User: The target is a universal stress protein from Chloroflexota.

Target sequence: MSVEYKKIMVTLDGSTLAAQALPHALALAELHQAELILFRVVQEAHFVEEFVTEGKIQVDQRQEQWLNEATTALDELAAELRLHQLKVTPVVEVGLPAEAIVDYARQHEVSLIVMSTHGRTGLARWVYGSVADKVLRGAPCPVLLVRAVI

Starting nanobody, numbered sequentially along the chain: QVQLQESGGGLVQAGGSLRLSCAASGGTSFIFAMAWFRQAPGKAREFAAGISTVNGKTDYEDSVKGRFTISRDNAKNTMYLQMNSLKPEDTAVYYCAASNLYGDINWSDLSEWDYWGKGTQVTVSS

A model of the two together, with the target as the first chain:
């Protein structure tokens, strides 16, 4: 086999649906002795409908909380995975998921993106027709889509 | 394939203590959660205690809270259940379970658990 995946990104969002991609990414990372990038995009709080009537300070505090929770969760996962001798890099960004995934993959020469067909939003249309579709159109590398079981 | 082996079951008088062990072996699978379930005669298998391998957070079924303590050996995929102040109603086959699913696991949902041990009998006499 002449194809090697040296840097594998798995996209996570805190949900078990997105996390169904993780076993696949782990298997490939072990097989190829690849660096595994744990990539999570946190939604901007001011775009959340529940927060529309809140003040800027309260929205900023919620944004910081979400970012801290995501960072802590990913750091804990990275620490556990490193016990299995994997090279793991946790990355948390705030913004639009598809754009962040594609931009990071291009900038850091990611060799494989592994992601679930479903994620945190709970809208089947969103997961099926939005983030995955945009990543496929823009990705600088192969994409492995894992069909989530609901 | 991950294999789970329970040990430490047996007969004990009410008020006594037992410590169960569950060792995981047989592969390179990543385990993100482990749990103890129990099944009394004529009843459904039910969640008793669980632990995340990622952050160490634990959860307990209400009837065992304060009496049972779940813990894990960080160096190995080995889980323990310290059972204190045992009651006759704790009599059951205790099963070790493990999940390779990362995230917000529903502890009591049997479908969330990918690997199961064969069980170990715990009998509490009055």
């Amino acid at each position: 086999m002449s194809v090697e995946y040296k840097k594998i990104m798995v996209t996570l969002d805190g949900s078990t649906l997105a996390a169904q991609a993780l076993p696949h990414a782990l298997a490939l990372a072990e097989l190829h002795q690849a660096e595994l990038i744990l990539f999570r995009v946190v939604q901007e709080a001011h775009f959340v409908e529940e927060f529309v009537t809140e003040g800027k300070i309260q929205v900023d505090q919620r944004q910081e909380q979400w970012l801290n929770e995501a960072t802590t969760a990913l750091d804990e996962l990275a620490a556990e995975l490193r016990l299995h001798q994997l090279k793991v890099t946790p990355v948390v960004e705030v913004g639009l998921p598809a754009e962040a995934i594609v931009d990071y993959a291009r900038q850091h020469e990611v060799s494989l993106i592994v992601m679930s067909t479903h994620g945190r939003t709970g809208l089947a249309r969103w997961v099926y027709g939005s983030v995955a579709d945009k990543v496929l159109r823009g990705a600088p590398c192969p994409v492995l889509l894992v069909r989530a079981v609901i | 394939q991950v294999q789970l082996q329970e040990s430490g079951g047996g007969l004990v008088q009410a008020g006594g203590s037992l410590r169960l062990s569950c060792a995981a072996s047989g592969g390179t699978s990543f385990i993100f959660a482990m749990a103890w379930f129990r099944q009394a005669p004529g009843k459904a298998r039910e969640f008793a205690a669980g632990i995340s391998t990622v952050n160490g957070k634990t959860d307990y079924e209400d009837s065992v809270k304060g009496r049972f303590t779940i813990s894990r050996d960080n160096a190995k995929n080995t889980m323990y259940l310290q059972m204190n102040s045992l009651k006759p109603e704790d009599t059951a086959v205790y099963y070790c379970a493990a999940s390779n699913l990362y995230g917000d696991i529903n502890w009591s949902d049997l479908s969330e658990w990918d690997y199961w041990g064969k069980g170990t009998q715990v009998t509490v006499s009055s």

Model: All structures and binding outcomes here are computer predictions, not measurements.

User: What's the verdict on Thr53Tyr, Asn106Asp and Glu112Val together?

Model: Favourable: predicted binding improves, and this variant becomes the template, the design that further mutations build on. In CDR2, Tyr53 only grazes the target's Glu80, as threonine does, while CDR3 positions 106 and 112 make no lasting contact before or after. The contacts don't explain the gain, and no single mutation can take the credit.

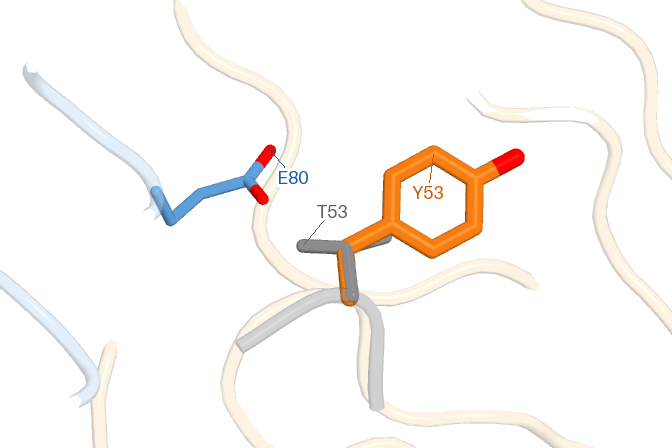
Thr53Tyr beside Glu80, with the old side chain in gray, the new one in orange and the target in blue. These views use one predicted model apiece and draw its polar contacts as dashes; the text goes by what most predictions agree on, which may be fewer bonds.

User: Claim: a variant with Phe30Leu, Asn55Ser and Asp104Ile binds about as well as the template. True or false?

Model: False; it is predicted to bind far worse, with no reliable docking. The template's Phe30, in CDR1, packs against the target's Leu26, Glu30, Leu81, His84 and Leu86, whereas its Asn55 and Asp104 merely brush the target's Glu76 and Thr16. Leucine may cover that largely hydrophobic patch poorly, though the other mutations could contribute.

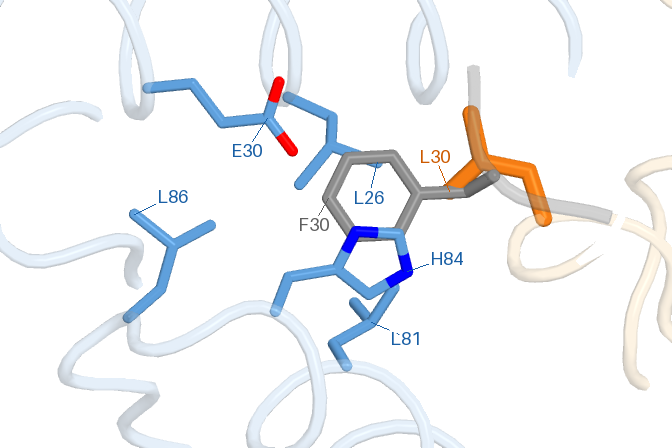
Phe30Leu with the target's Leu26, Glu30, Leu81, His84 and Leu86.

User: Can you tell me whether combining Phe30Met, Phe32Trp, Leu101Asp and Tyr102Arg loosens or tightens the grip?

Model: It loosens the predicted grip greatly, leaving no trustworthy pose. Besides Phe30, this replaces Phe32, which rests on the target's Leu22, Leu26, Leu77 and Leu81. In CDR3, it replaces Leu101, lying against the target's Thr16, and Tyr102, against Ala19, Leu22 and Leu77. Reshaping the aromatic contacts while bringing charge to a greasy surface is a plausible cause.

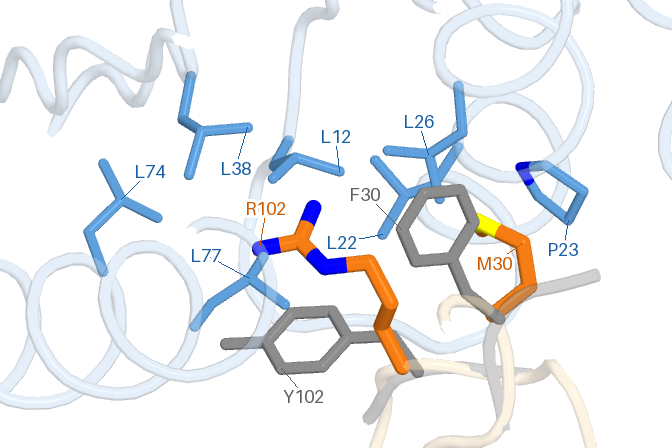
Tyr102Arg and Phe30Met laid onto the template's pose, near the target's Leu22, Leu26 and Leu77.

User: Does the set Thr28Ser, Leu110Glu, Trp113Tyr and Asp114Ala weaken or strengthen binding?

Model: It strengthens predicted binding, and all of these mutations enter the template. Ser28 in CDR1 keeps threonine's light touch on the target's Glu30. The CDR3 positions have no persistent target contact in either form, so any effect they have may come through the loop's shape.

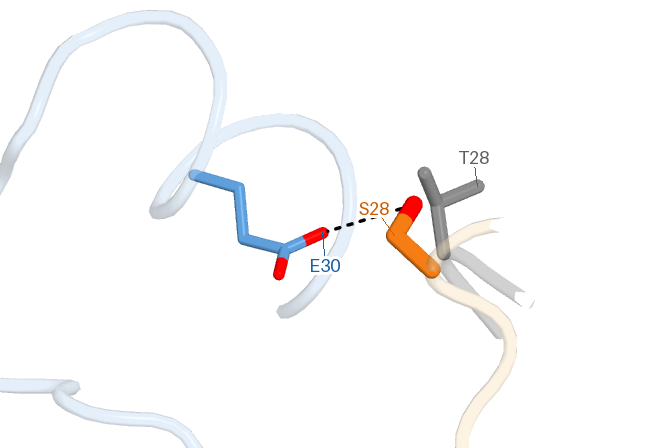
Thr28Ser beside the target's Glu30.

User: How do Val54Ile, Asn55Leu and Gly103Asp fare together?

Model: Very unfavourably, with much weaker predicted binding and no dependable pose. The template's Val54 sits against the target's Glu76 and Leu77, Asn55 skims Glu76, and Gly103 has no stable contact. Larger side chains might crowd CDR2, or losing glycine might strain CDR3; this variant can't separate the two.

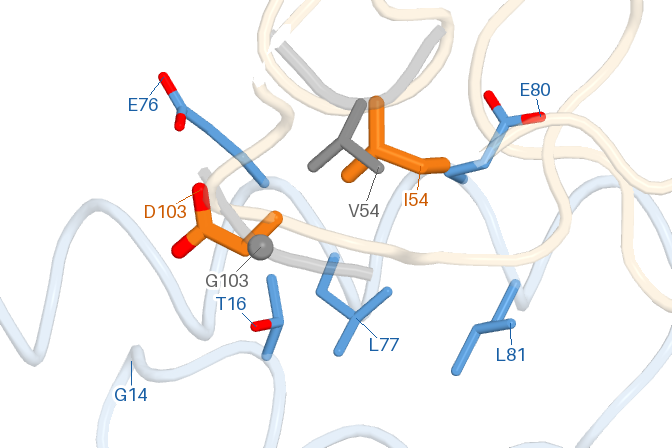
Val54Ile and Gly103Asp laid onto the template's pose, near the target's Gly14, Thr16, Glu76 and Leu77.

User: True or false: Tyr53Gln, Asp104Trp and Ile105Arg together leave binding about the same.

Model: False; modelled binding is far worse, and the binder's placement becomes uncertain. In the template, Tyr53 and Asp104 only graze the target's Glu80 and Thr16, and Ile105 holds no steady contact. Such slight contacts don't account for the loss, although these drastic changes in size and charge could disturb the loops.

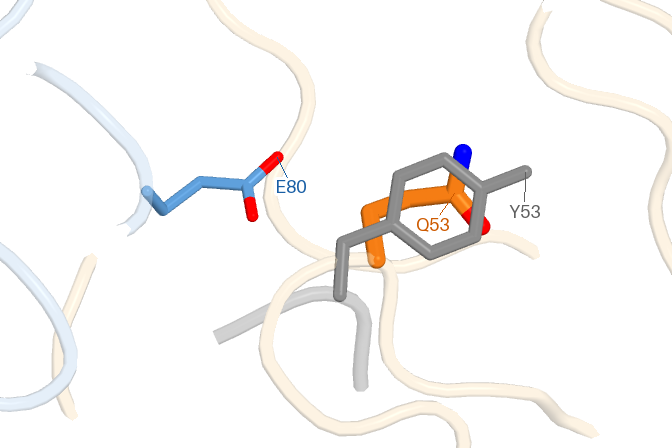
Tyr53Gln beside the target's Glu80.

User: Is the grip weaker or stronger with Ser28His, Tyr102Lys and Ile105Leu?

Model: Far weaker in the prediction, with no convincing pose. Ser28 and Ile105 offer little direct contact to lose, but Tyr102 lies on the target's Ala19, Leu22 and Leu77. A flexible, charged lysine seems a poor partner for those nonpolar residues, making it the main suspect.

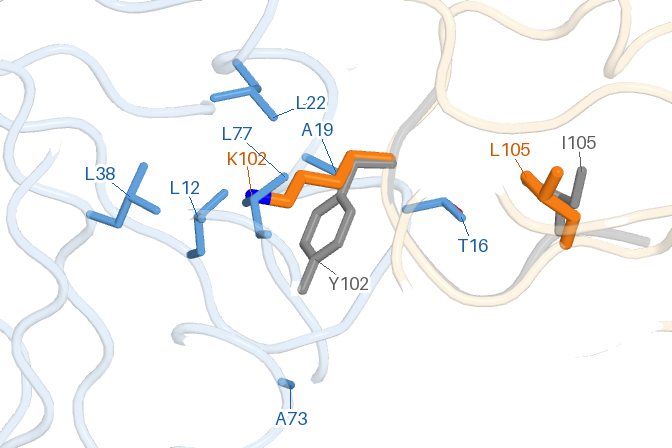
Tyr102Lys and Ile105Leu laid onto the template's pose, near the target's Thr16, Ala19, Leu22 and Leu77.

User: Do Tyr53Thr, Leu101Ile, Trp107Leu and Ala114Asn together weaken or strengthen binding?

Model: They weaken predicted binding. Position 53 still just brushes the target's Glu80. The CDR3 positions make no lasting contact either way, Leu101 having already lost its hold on the target's Thr16 in this template. The binder's Val54, however, trades the target's Leu77 for Glu80, and giving up that hydrophobic partner may be part of the cost.

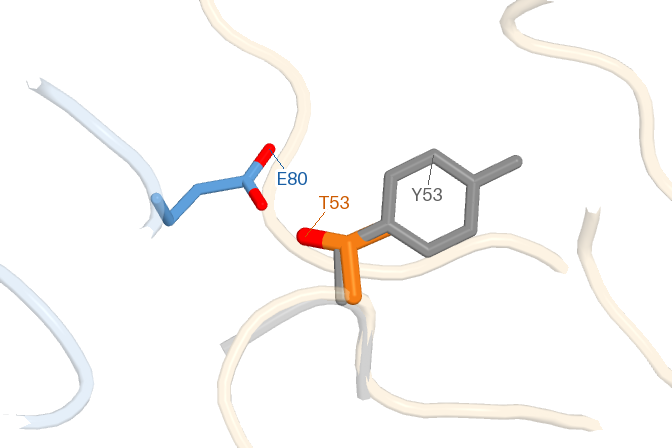
Tyr53Thr beside the target's Glu80.

User: What's the verdict on Tyr102Ile alone?

Model: Strongly unfavourable, with much weaker computed binding. Isoleucine still reaches the target's Ala19, Leu22 and Leu77, and the binder's Phe32 adds contact with Glu80. Touching the same residues is apparently not enough: a short, branched side chain probably fills the space less well than tyrosine's broad ring.

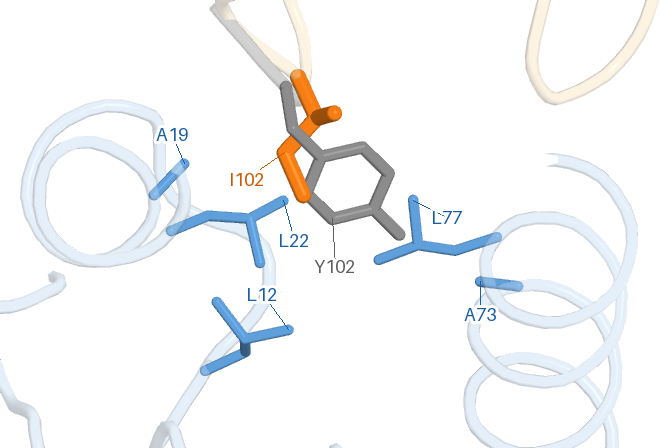
Tyr102Ile among the target's Ala19, Leu22, Ala73 and Leu77.

User: Claim: the variant with Ser28Thr, Phe30Tyr, Tyr53Thr and Val112Glu matches the template. True or false?

Model: False; it is expected to bind worse. Tyr30 keeps phenylalanine's partners and adds a hydrogen bond to the target's Glu30, which Thr28 stops touching. Thr53 still grazes the target's Glu80, and Glu112 now brushes Thr16. Elsewhere, the binder's Phe32 loses Leu26, Val54 again trades Leu77 for Glu80, and framework Arg72 loses its salt bridge to Glu80. Those losses seem to outweigh the new bond.

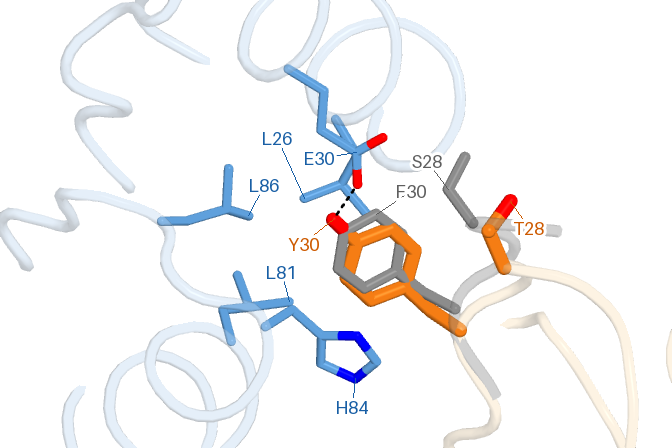
Phe30Tyr and Ser28Thr with the target's Leu26, Glu30, Leu81, His84 and Leu86.

User: Would Tyr102Leu loosen or tighten the grip?

Model: It loosens the modelled grip sharply, and no reliable pose emerges. Leucine is hydrophobic enough for the target's Ala19, Leu22 and Leu77, yet like isoleucine it can't stand in for tyrosine. That suggests the ring's size and shape matter here.

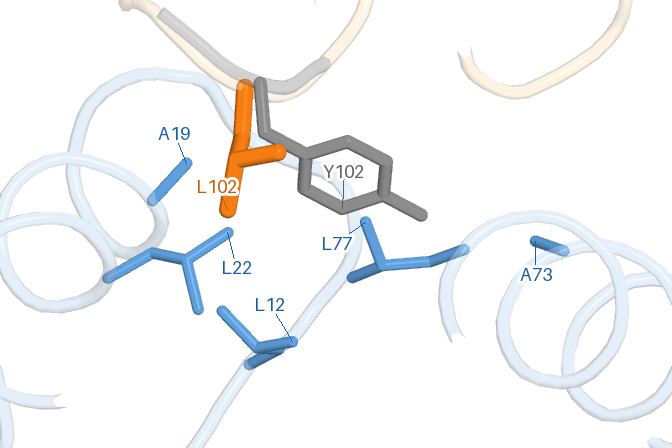
Tyr102Leu laid onto the template's pose, among the target's Ala19, Leu22, Ala73 and Leu77.

User: Does Tyr53Arg weaken or strengthen binding?

Model: It greatly weakens predicted binding. Arg53 turns tyrosine's glancing contact with the target's Glu80 into a salt bridge, but the binder's Arg72 loses its own bridge to that glutamate, while Val54 gains contact with it. The new arginine appears to displace an existing interaction, so pairing opposite charges need not bring a net gain.

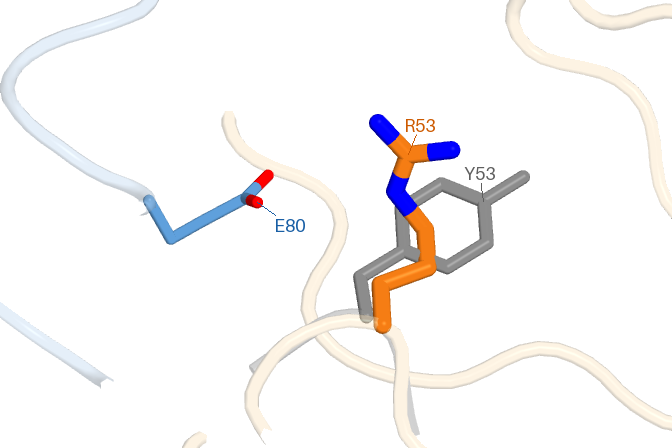
Tyr53Arg beside the target's Glu80.

User: What's the outcome for Phe30Ser, Phe32Met, Tyr53Leu and Val54Thr?

Model: Very unfavourable: predicted binding falls far, with no credible docking. Both CDR1 rings leave the target's leucine-rich face, Tyr53 is lost beside Glu80, and a polar threonine replaces the valine against Glu76 and Leu77. So much lost hydrophobic surface probably explains it, though the blame can't be divided.

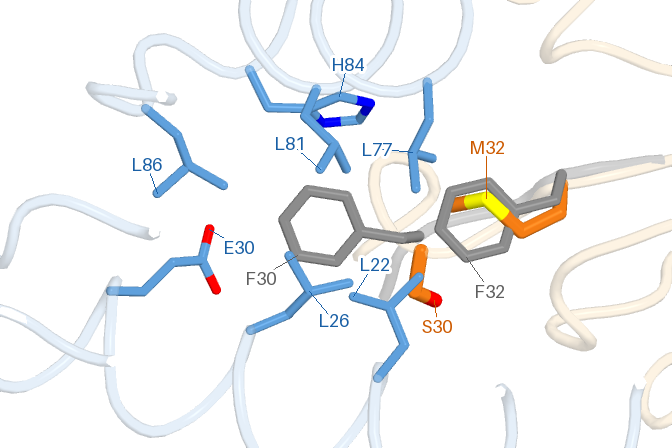
Phe30Ser and Phe32Met with the target's Leu22, Leu26, Leu77, Leu81, His84 and Leu86.

User: True or false: the Gly103Asp variant and the template bind about equally.

Model: False; the variant is predicted to bind far worse. Where glycine has no steady contact, Asp103 packs against the target's Gly14 and Ser15 and hydrogen-bonds to the Ser15 backbone. These additions don't explain the drop. Glycine may allow a backbone shape that positions neighbouring Tyr102, or the charge may be costly to bury. This mutation could also suffice to explain the earlier loss alongside Val54Ile and Asn55Leu.

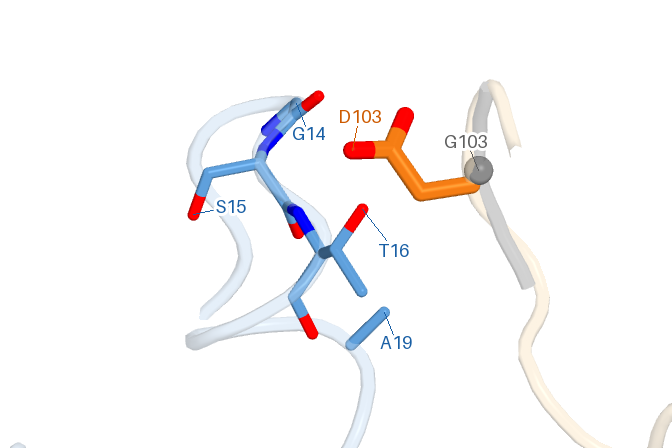
Gly103Asp near the target's Gly14, Ser15, Thr16 and Ala19.

User: Can you say whether Phe30Val, Val54Lys and Tyr102Trp together weaken or strengthen the grip?

Model: They weaken the predicted grip severely, leaving the pose unresolved. Valine offers much less surface than the binder's Phe30, lysine brings charge beside the target's Leu77 even if it could pair with Glu76, and tryptophan may be too bulky against Ala19 and Leu22. Any of these could be responsible.

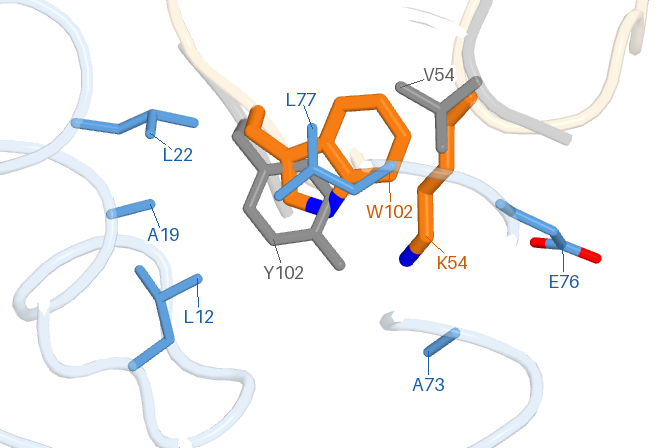
Tyr102Trp and Val54Lys with the target's Ala19, Leu22, Glu76 and Leu77.

User: Does Ser28Asn weaken or strengthen binding?

Model: Neither; predicted binding holds about steady, and the template keeps serine. Both small polar side chains only skim the target's Glu30, consistent with a tolerant position at the rim of the interface.

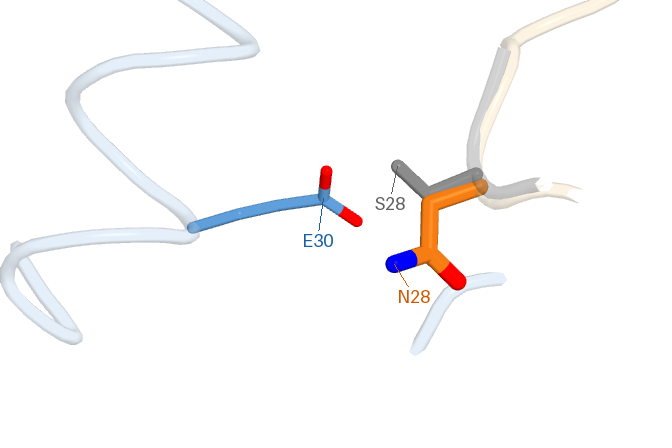
Ser28Asn beside the target's Glu30.

User: What's the verdict on Phe30His, Phe32Met and Val54Leu?

Model: Unfavourable, with far weaker modelled binding and no settled pose. Histidine keeps a ring but is more polar than the phenylalanine facing the target's Leu26, Leu81 and Leu86. Methionine lacks Phe32's flat face, and leucine alters the fit against the target's Glu76 and Leu77. Together they probably spoil the close packing.

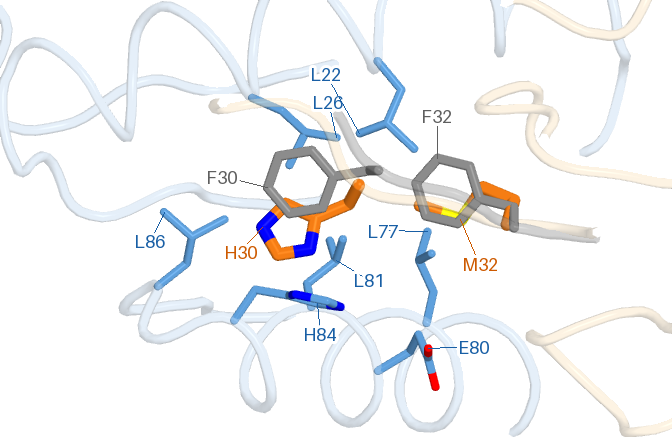
Phe30His and Phe32Met with the target's Leu22, Leu26, Leu77, Leu81, His84 and Leu86.

User: Claim: Leu101Ile alone leaves binding about the same. True or false?

Model: False; the variant is predicted to bind better and becomes the template. Neither side chain touches the target consistently, but the binder's framework Asn74 gains contact with the target's Leu83, while Tyr102 loses Ala19. The branching of isoleucine may adjust CDR3 and reseat the binder. Its earlier appearance with Tyr53Thr, Trp107Leu and Ala114Asn shows how a useful mutation can be masked by its companions.

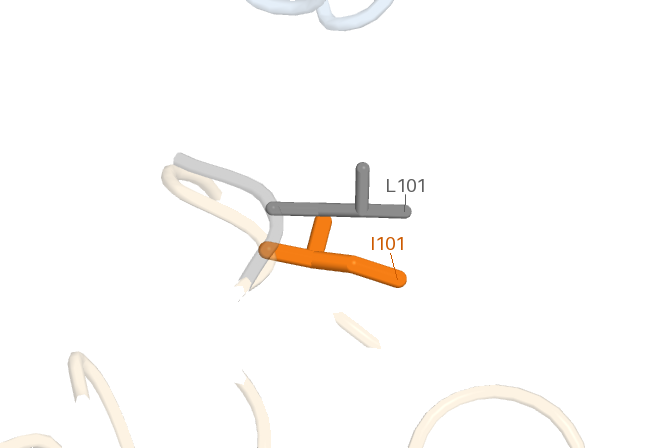
Leu101Ile, with no target residue close enough to be drawn.

User: Which design is best overall?

Model: This Leu101Ile variant, which also carries Thr28Ser, Thr53Tyr, Asn106Asp, Leu110Glu, Glu112Val, Trp113Tyr and Asp114Ala. It is predicted to bind far better than the starting nanobody, with a confidently modelled interface.

Final sequence: QVQLQESGGGLVQAGGSLRLSCAASGGSSFIFAMAWFRQAPGKAREFAAGISYVNGKTDYEDSVKGRFTISRDNAKNTMYLQMNSLKPEDTAVYYCAASNIYGDIDWSDESVYAYWGKGTQVTVSS

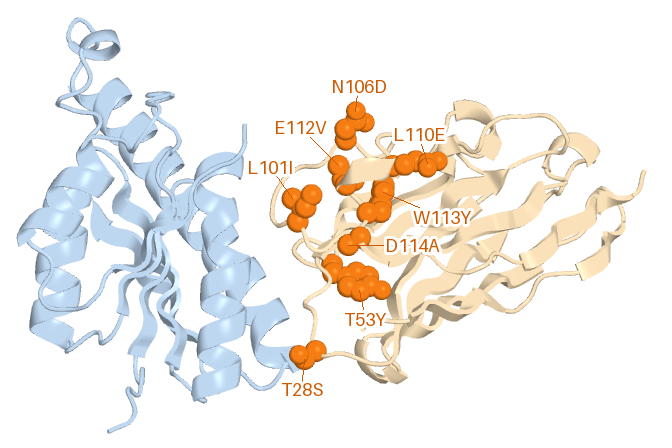
The final complex, with the target in pale blue, the binder in pale orange and side chains that differ from the start as orange spheres.

User: What does this target want from a binder?

Model: The predictions favour aromatic rings laid across its leucine-rich helical face: Phe30 on the target's Leu26, Glu30, Leu81, His84 and Leu86; Phe32 on Leu22, Leu26, Leu77 and Leu81; and Tyr102 on Leu22 and Leu77. The evidence is clearest for Tyr102, since the phenylalanines change only in combinations.

Around that core, the favoured design has a compact, hydrophobic Val54 against the target's Glu76 and Leu77, Arg72 forming a salt bridge with Glu80, Asn74 against Leu83, and a small polar Ser28, which hydrogen-bonds to Glu30 in the final model. The predictions also favour Tyr53, Ile101 and Gly103, despite their scant direct contact.

They argue against aliphatic replacements for Tyr102, charge on the leucine patch, aspartate at binder position 103, and an arginine at 53 competing with Arg72. In these models, a new hydrogen bond or salt bridge is no guarantee of tighter binding, and the gains come from mutations at the edge of the interface or beyond it that leave the aromatic core in place.